# Nanobody substitutions against a VanZ-like domain-containing protein

The target is a bacterial VanZ-like domain-containing protein.

Target sequence: MCHNVLMNKIVLWFLTLSWASLTFYLTTIPNFHPSNDTFVSWLLSNGGHFFFFGVIAILIPVKKYYAISLTSLYGLAIEFIQRGIPGRSFGLSDWALDTLGAITFLFLLKKLQSKP

Starting nanobody, numbered sequentially: QVKLEESGGGLVQAGGSLRLSCAASERIDYDYNMAWFRQAPGAEREFVAVIDDDGTNTYYADSVKGRFTISRDNAKVTVYLQMNNLKREDTAVYFCAVRAGKFRLVKAEEADYWGQGTQVTVSS

Structure prediction before any mutation:
């Protein structure tokens, strides 16, 4: 009986922290070069920011406006950390994609759950 | 620990209306979805309707669409189920339930908290 009271909140925080940790690992690999193809490299870099941070925003068990704010702040923190990693740099466009991903995923989730 | 208290059940004739209320005992700081389920004698609990915490996203079981309306009070931690055009098959104990997070609550095993239930009986 008491177990069920807290289970989904704990699971959501665990999933959020696990996903955020994976995101941190992938964004801090030194000299990251995901593909020799220029288009594929662009897609993985930009799509990765958009997708990974969008998922954070829908998992984190806080209100929508806090979910966007915290996800965006995490993205900004990662950009500052990248200044100290070989082959990485601070990128405002990457941070913008993180925030846009968060907003877009929350919007799409709401639209999908408003229809049968 | 959040406690859910249902009220508004009773006996009503077929074609009649009832309004159920579900009040939470304390403020819920996390995203949540609040739902109504019902359980007829000898049956499993079945989903009725769900609403998110800002009230803009609702979803209904096919058996109640157009007859039932879930809503929330913007000043209280209270959710309502307006039941119109009641039928004998609507007779059940109605339960209020909550799921943390942003995903809607449509399966009983997804619920974090349950109310004690309120009896709704529809007579012919």
């Amino acid at each position: 009986m008491c177990h069920n009271v807290l289970m989904n909140k704990i699971v959501l925080w665990f999933l959020t922290l696990s996903w955020a940790s994976l995101t941190f690992y992938l964004t801090t690999i030194p000299n990251f070069h995901p593909s020799n193809d220029t288009f594929v490299s662009w897609l993985l870099s930009n799509g990765g920011h958009f997708f990974f941070f969008g998922v954070i925003a829908i998992l984190i068990p806080v209100k929508k406006y806090y979910a966007i704010s915290l996800t965006s702040l995490y993205g900004l923190a990662i950009e500052f950390i990248q200044r100290g990693i070989p082959g990485r740099s601070f990128g405002l466009s990457d941070w913008a994609l993180d925030t846009l991903g968060a907003i877009t995923f929350l919007f799409l989730l709401k639209k999908l759950q408003s229809k049968p | 620990q959040v406690k859910l208290e249902e009220s508004g059940g009773g006996l009503v004739q077929a074609g009649g209306s009832l309004r159920l209320s579900c009040a939470a005992s304390e403020r819920i700081d996390y995203d949540y979805n609040m739902a109504w389920f019902r359980q007829a004698p000898g049956a499993e609990r079945e989903f009725v309707a769900v609403i998110d915490d800002d009230g803009t996203n609702t979803y209904y079981a096919d058996s109640v669409k157009g007859r039932f309306t879930i809503s929330r009070d913007n000043a209280k931690v209270t959710v309502y189920l307006q039941m119109n055009n009641l039928k004998r098959e609507d007779t059940a104990v109605y339960f209020c339930a909550v799921r943390a997070g942003k995903f809607r609550l449509v399966k009983a095993e997804e619920a974090d908290y349950w109310g004690q239930g309120t009896q709704v009986t529809v007579s012919s």

All structures here are computed, and every effect on binding comes from a calculated interface score rather than a measurement.

## Trial 1: Arg104Gly

The binder's Arg104, in CDR3, packs against target Gln113 and forms backbone-mediated hydrogen bonds with it. What happens with glycine there?

Result: Predicted binding is far weaker, and no reliable pose emerges. Losing the side chain probably removes an anchor and loosens the loop. The starting design remains the parent sequence.

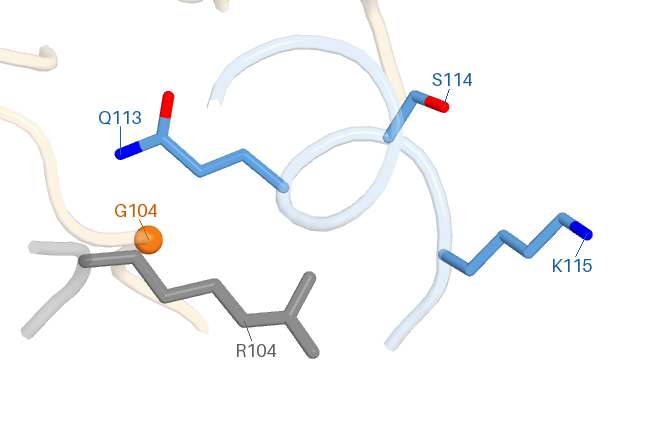
Arg104Gly near target Gln113, Ser114 and Lys115, with the old side chain gray, the new one orange and target residues blue. In every panel, a dashed line is a polar contact in that particular model; the text follows the consensus of the predictions, so the two can differ.

## Trial 2: Asp29Gln

In the binder's CDR1, Asp29 only grazes target Lys63. How does neutral glutamine compare?

Result: Predicted binding is essentially unchanged, and Asp29 stays. Gln29 makes no lasting target contact, but there was apparently little to lose.

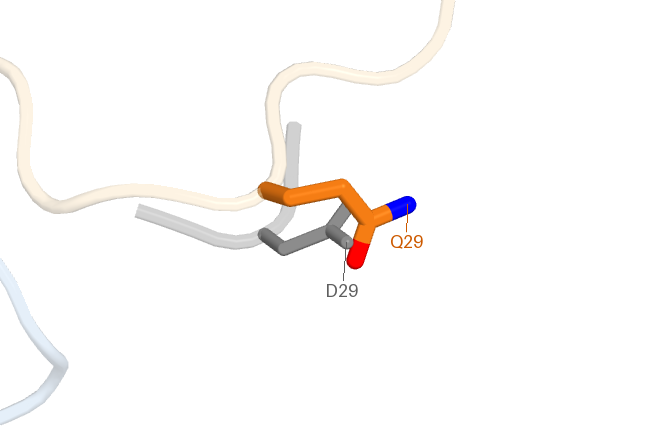
Asp29Gln, with no target residue close enough to draw.

## Trial 3: Phe103Leu

The binder's Phe103, in CDR3, rests against target Leu109. What does substituting leucine do?

Result: The two designs are comparable by the score, so Phe103 stays. Leucine also packs against Leu109, suggesting that this hydrophobic contact needs no ring.

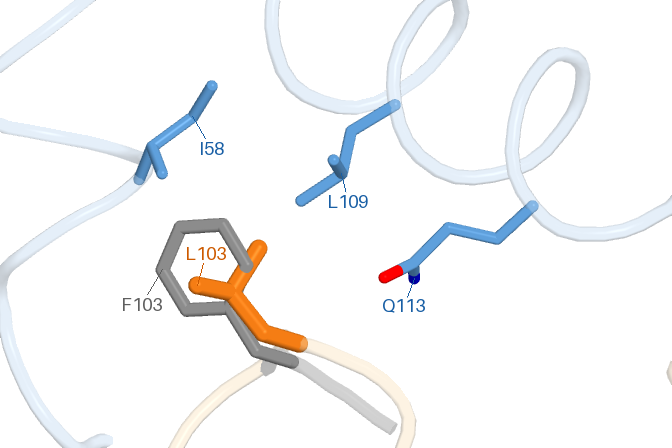
Phe103Leu near target Ile58, Leu109 and Gln113.

## Trial 4: Gly101Phe

Gly101, in the binder's CDR3, scarcely reaches target Leu12. What follows from adding a phenylalanine ring?

Result: The variant is expected to be a stronger binder and becomes the parent sequence. Phe101 packs against Val5, Asn8, Lys9 and Leu12 on a target helix, and against Pro61 in a loop. It probably buries surface that glycine left uncovered. Elsewhere, binder Asp29 gains a salt bridge to target Lys9, and binder Asp53 switches from Lys63 to Lys64.

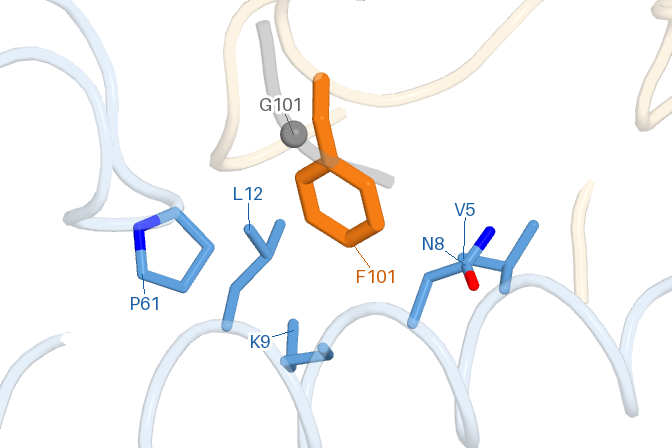
Gly101Phe near target Val5, Asn8, Lys9, Leu12 and Pro61.

## Trial 5: Asp52Ala

The binder's Asp52, in CDR2, forms a salt bridge with target Lys110. How does alanine fare?

Result: Predicted binding is weaker, and the parent sequence stands. Ala52 hardly contacts Lys110, and binder Asp53 also loses its bridge to that lysine. New contacts nearby seem unable to replace the charge pairing.

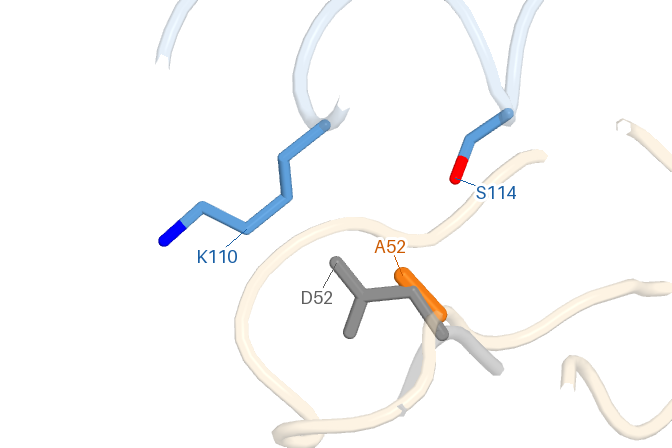
Asp52Ala near target Lys110 and Ser114.

## Trial 6: Tyr30Ile

Tyr30, in the binder's CDR1, brushes target Val5, Lys9, Pro61, Val62 and Lys63. What changes with isoleucine?

Result: The substitution is inferior by the score and is dropped. Ile30 no longer reaches Val5 or Lys9, while binder Arg27 ends up near the like-charged target Lys63. The broad tyrosine ring may help position CDR1 despite its light contacts.

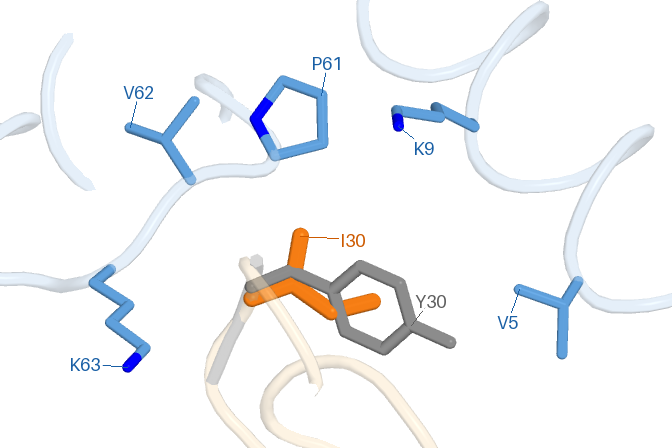
Tyr30Ile near target Val5, Lys9, Pro61, Val62 and Lys63.

## Trial 7: Arg104His

The binder's Arg104 now packs against target Gln113 and Pro116 and hydrogen-bonds to the backbone of Lys115 and Pro116. How does histidine compare?

Result: Predicted binding stays about level, and arginine is retained. His104 hydrogen-bonds to the backbone of Gln113, so a different sizeable polar side chain can apparently hold this end of the target.

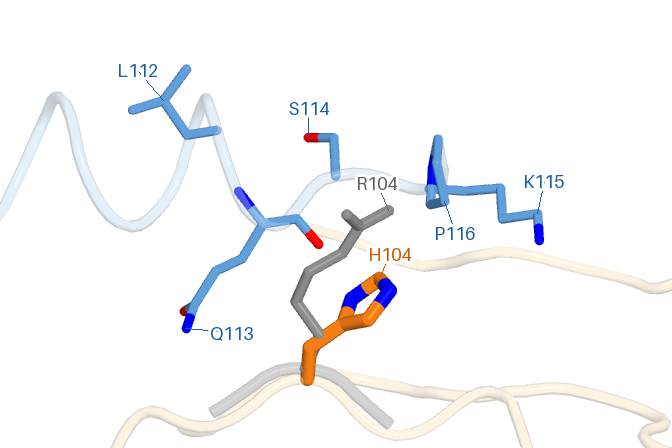
Arg104His near target Leu112, Gln113, Ser114, Lys115 and Pro116.

## Trial 8: Asp31Asn

Asp31, in the binder's CDR1, packs against target Lys63 and hydrogen-bonds to the backbone of Lys64. What does its neutral counterpart, asparagine, do?

Result: This variant is expected to be a weaker binder and is set aside. Asn31 shifts its packing and hydrogen bond to target Val62, and binder Asp53 loses its bridge to Lys64. Negative charge probably matters beside these two lysines.

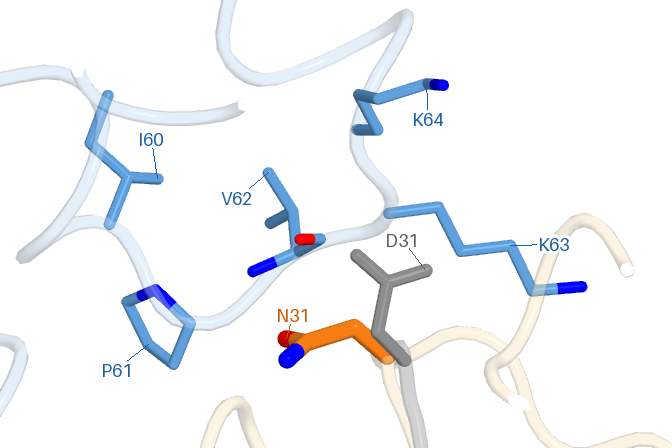
Asp31Asn near target Ile60, Pro61, Val62, Lys63 and Lys64.

## Trial 9: Thr58Arg

The binder's Thr58, in CDR2, has no consistent target contact. What is the effect of a long, positive arginine?

Result: The score scarcely separates the designs, so threonine stays. Arg58 finds no steady partner either, which likely explains the tolerance.

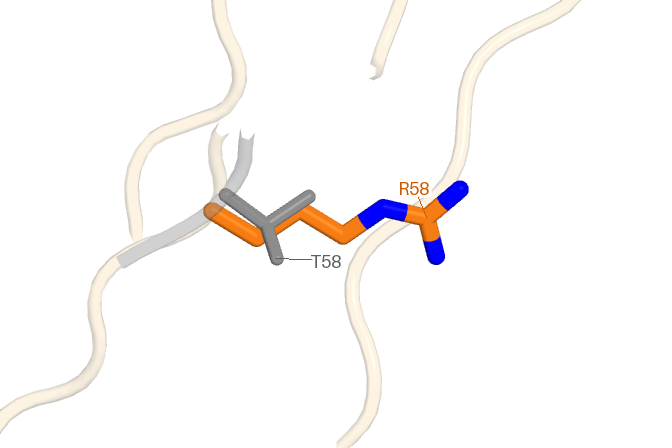
Thr58Arg, with no target residue near enough to show.

## Trial 10: Lys102Arg

Lys102, in the binder's CDR3, hydrogen-bonds to the backbone of target Ile60 and Val62 and packs against Leu106 and Leu109. Its own backbone bonds to Gln113. How does arginine perform?

Result: Predicted binding is stronger, and Arg102 joins Phe101 in the parent sequence. It keeps those contacts and adds a hydrogen bond to the backbone of target Ile58. Its branched guanidinium group can probably reach more carbonyl oxygens than lysine's single amine.

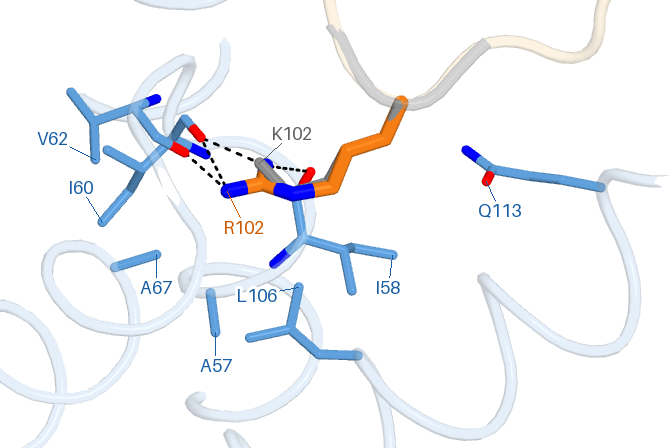
Lys102Arg near target Ala57, Ile58, Ile60, Val62, Ala67, Leu106 and Gln113.

## Trial 11: Asn57Ile

The binder's Asn57, in CDR2, lightly touches target Lys110, Lys111 and Ser114. What happens with hydrophobic isoleucine?

Result: The variant is expected to bind about equally well and is not adopted. Ile57 packs against Lys110 and Ser114, but binder Tyr59 loses its Ser114 contact, perhaps cancelling any gain.

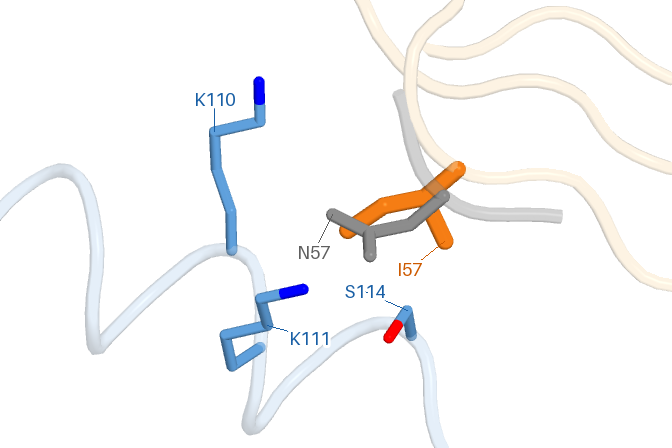
Asn57Ile near target Lys110, Lys111 and Ser114.

## Trial 12: Arg104Gly

The binder's Arg104 packs against target Gln113 and Pro116 and bonds to the Lys115 backbone. How does glycine fare with Phe101 and Arg102 present?

Result: It is far inferior by the score and is discarded. Gly104 just grazes Gln113, and binder Phe101 loses its packing against target Val5 and Asn8. Position 104 seems to steady the wider CDR3 loop.

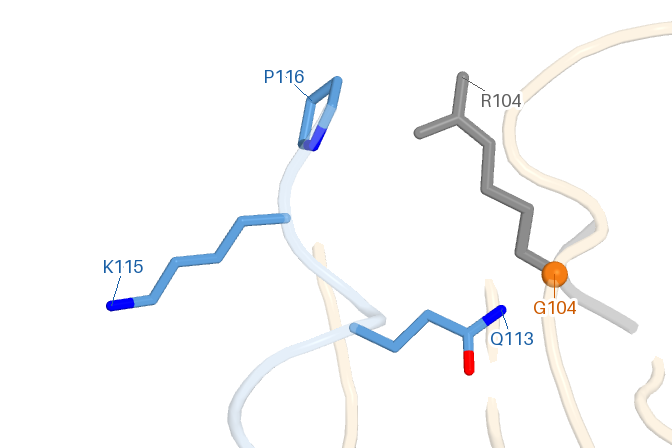
Arg104Gly near target Gln113, Lys115 and Pro116.

## Trial 13: Asp31Met

The binder's Asp31 still contacts target Lys63 and the Lys64 backbone. What does nonpolar methionine do here?

Result: A much weaker binder is expected, and Asp31 stays. The model cannot place the variant with confidence. Methionine removes the charge, as asparagine does, but also gives up good hydrogen bonding, which may explain the larger penalty.

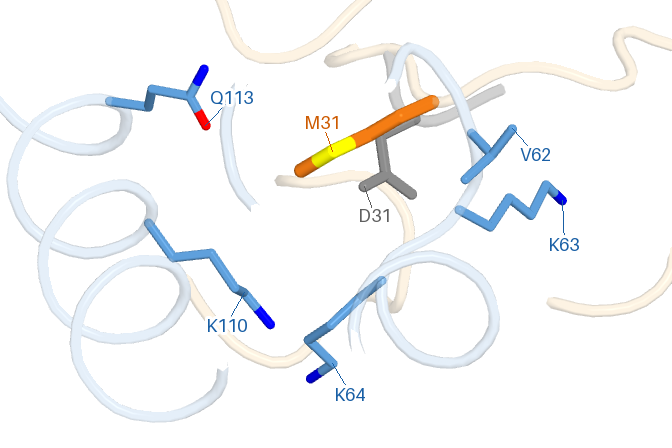
Asp31Met near target Val62, Lys63, Lys64, Lys110 and Gln113.

## Trial 14: Asn57Arg

The binder's Asn57 sits loosely beside target Lys110, Lys111 and Ser114. What comes of substituting arginine?

Result: Predicted binding hardly moves, leaving the parent sequence in place. Arg57 packs against both lysines despite their like charge, while binder Tyr59 and Arg104 lose some contacts. Position 57 appears indifferent to fairly large changes in chemistry.

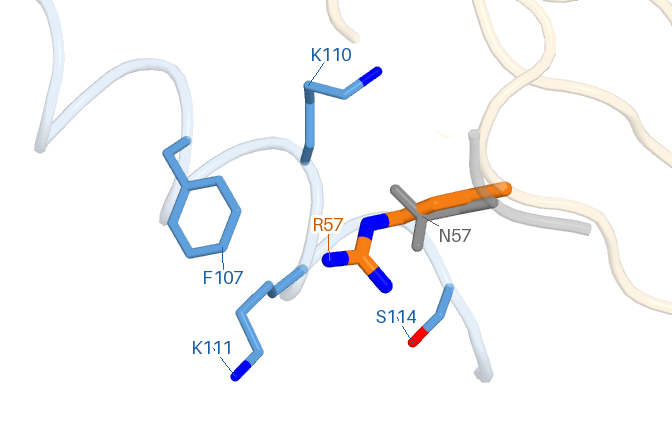
Asn57Arg near target Phe107, Lys110, Lys111 and Ser114.

## Trial 15: Phe101Glu

The binder's Phe101 covers target Val5, Asn8, Lys9, Leu12 and Pro61. How does negatively charged glutamate compare?

Result: Predicted binding is much weaker, so phenylalanine stays. In a changed pose, Glu101 forms a salt bridge with target Lys64 and contacts Gln113. The new bridge apparently cannot make up for abandoning the largely nonpolar patch.

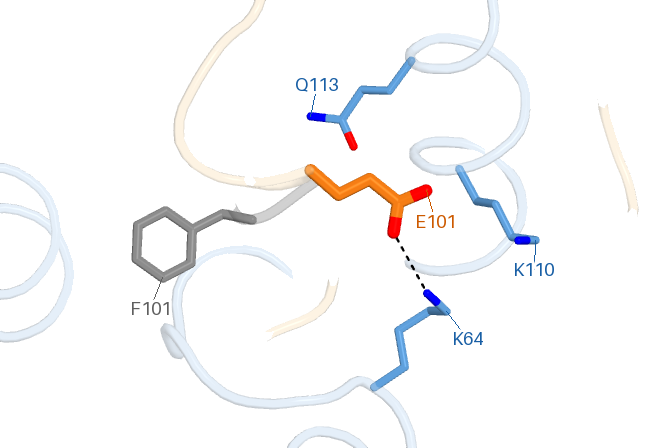
Phe101Glu near target Lys64, Lys110 and Gln113, with the old binder overlaid on the new pose.

## Trial 16: Ile28Phe

Ile28, in the binder's CDR1, hydrogen-bonds through its backbone to target Lys63. What is the effect of phenylalanine?

Result: The substitution is superior by the score and enters the parent sequence. Phe28 makes only marginal contact with Lys63, while binder Asp29 regains its salt bridge to target Lys9. That bridge has come and gone without tracking outcomes, so the contacts leave the gain largely unexplained.

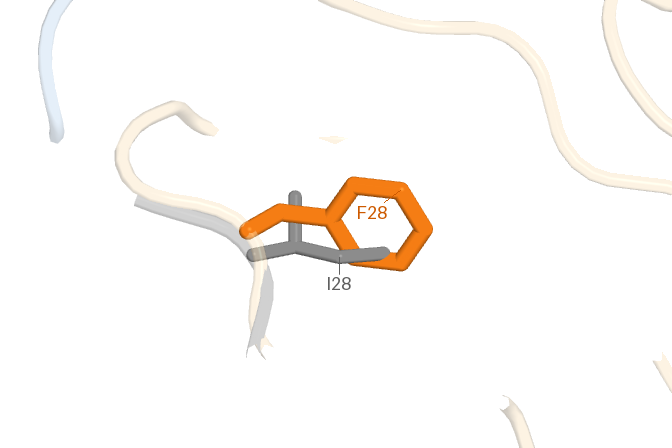
Ile28Phe, with no target residue within drawing distance.

## Trial 17: Arg102Asp

The binder's Arg102 bonds to the backbone of target Ile58, Ile60 and Val62, contacts Gln113, and packs against Leu106 and Leu109. What happens with aspartate?

Result: The variant is expected to be a far weaker binder and is not kept. Asp102 retains only a glancing contact with Gln113. Short and negative, it probably can neither reach the backbone carbonyls nor donate hydrogen bonds to them.

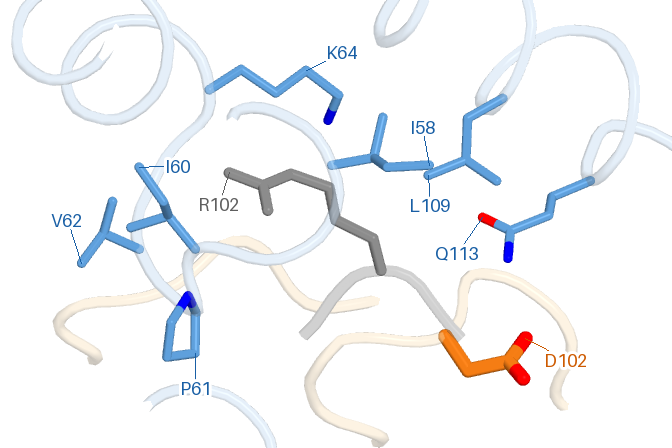
Arg102Asp near target Ile58, Ile60, Pro61, Val62, Lys64, Leu109 and Gln113.

## What the predictions favor

The best design carries Ile28Phe, Gly101Phe and Lys102Arg. Its modelled interface is confident, and its predicted binding is far stronger than that of the starting nanobody.

Final sequence: QVKLEESGGGLVQAGGSLRLSCAASERFDYDYNMAWFRQAPGAEREFVAVIDDDGTNTYYADSVKGRFTISRDNAKVTVYLQMNNLKREDTAVYFCAVRAFRFRLVKAEEADYWGQGTQVTVSS

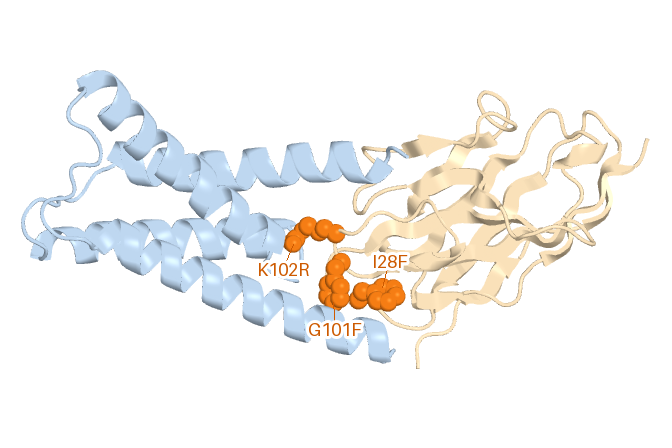
The final complex, with the target pale blue, the binder pale orange and side chains that differ from the start as orange spheres.

In the binder's CDR3, the predictions favor a large hydrophobic ring at 101 to cover the target patch around Val5, Leu12 and Pro61. Position 102 suits a long, positive hydrogen-bond donor, with arginine ahead of lysine, for the backbone of target Ile58, Ile60 and Val62. Position 104 calls for a substantial polar side chain, arginine or histidine, near target Gln113.

Around the target's lysines, the predictions favor acids: binder Asp31 beside Lys63 and Lys64, and Asp52 paired with Lys110. Binder Asp53 and Asp54 also bridge to Lys64 and Lys110, though neither is tested by substitution. Aromatic residues are preferred over isoleucine at binder positions 28 and 30, for less certain reasons, while 29, 57, 58 and 103 tolerate the substitutions tried.

The changes to avoid, by these predictions, are glycine at binder position 104, loss of the negative charge at 31 or 52, and acids at 101 or 102, however rich in lysine the surrounding target surface is.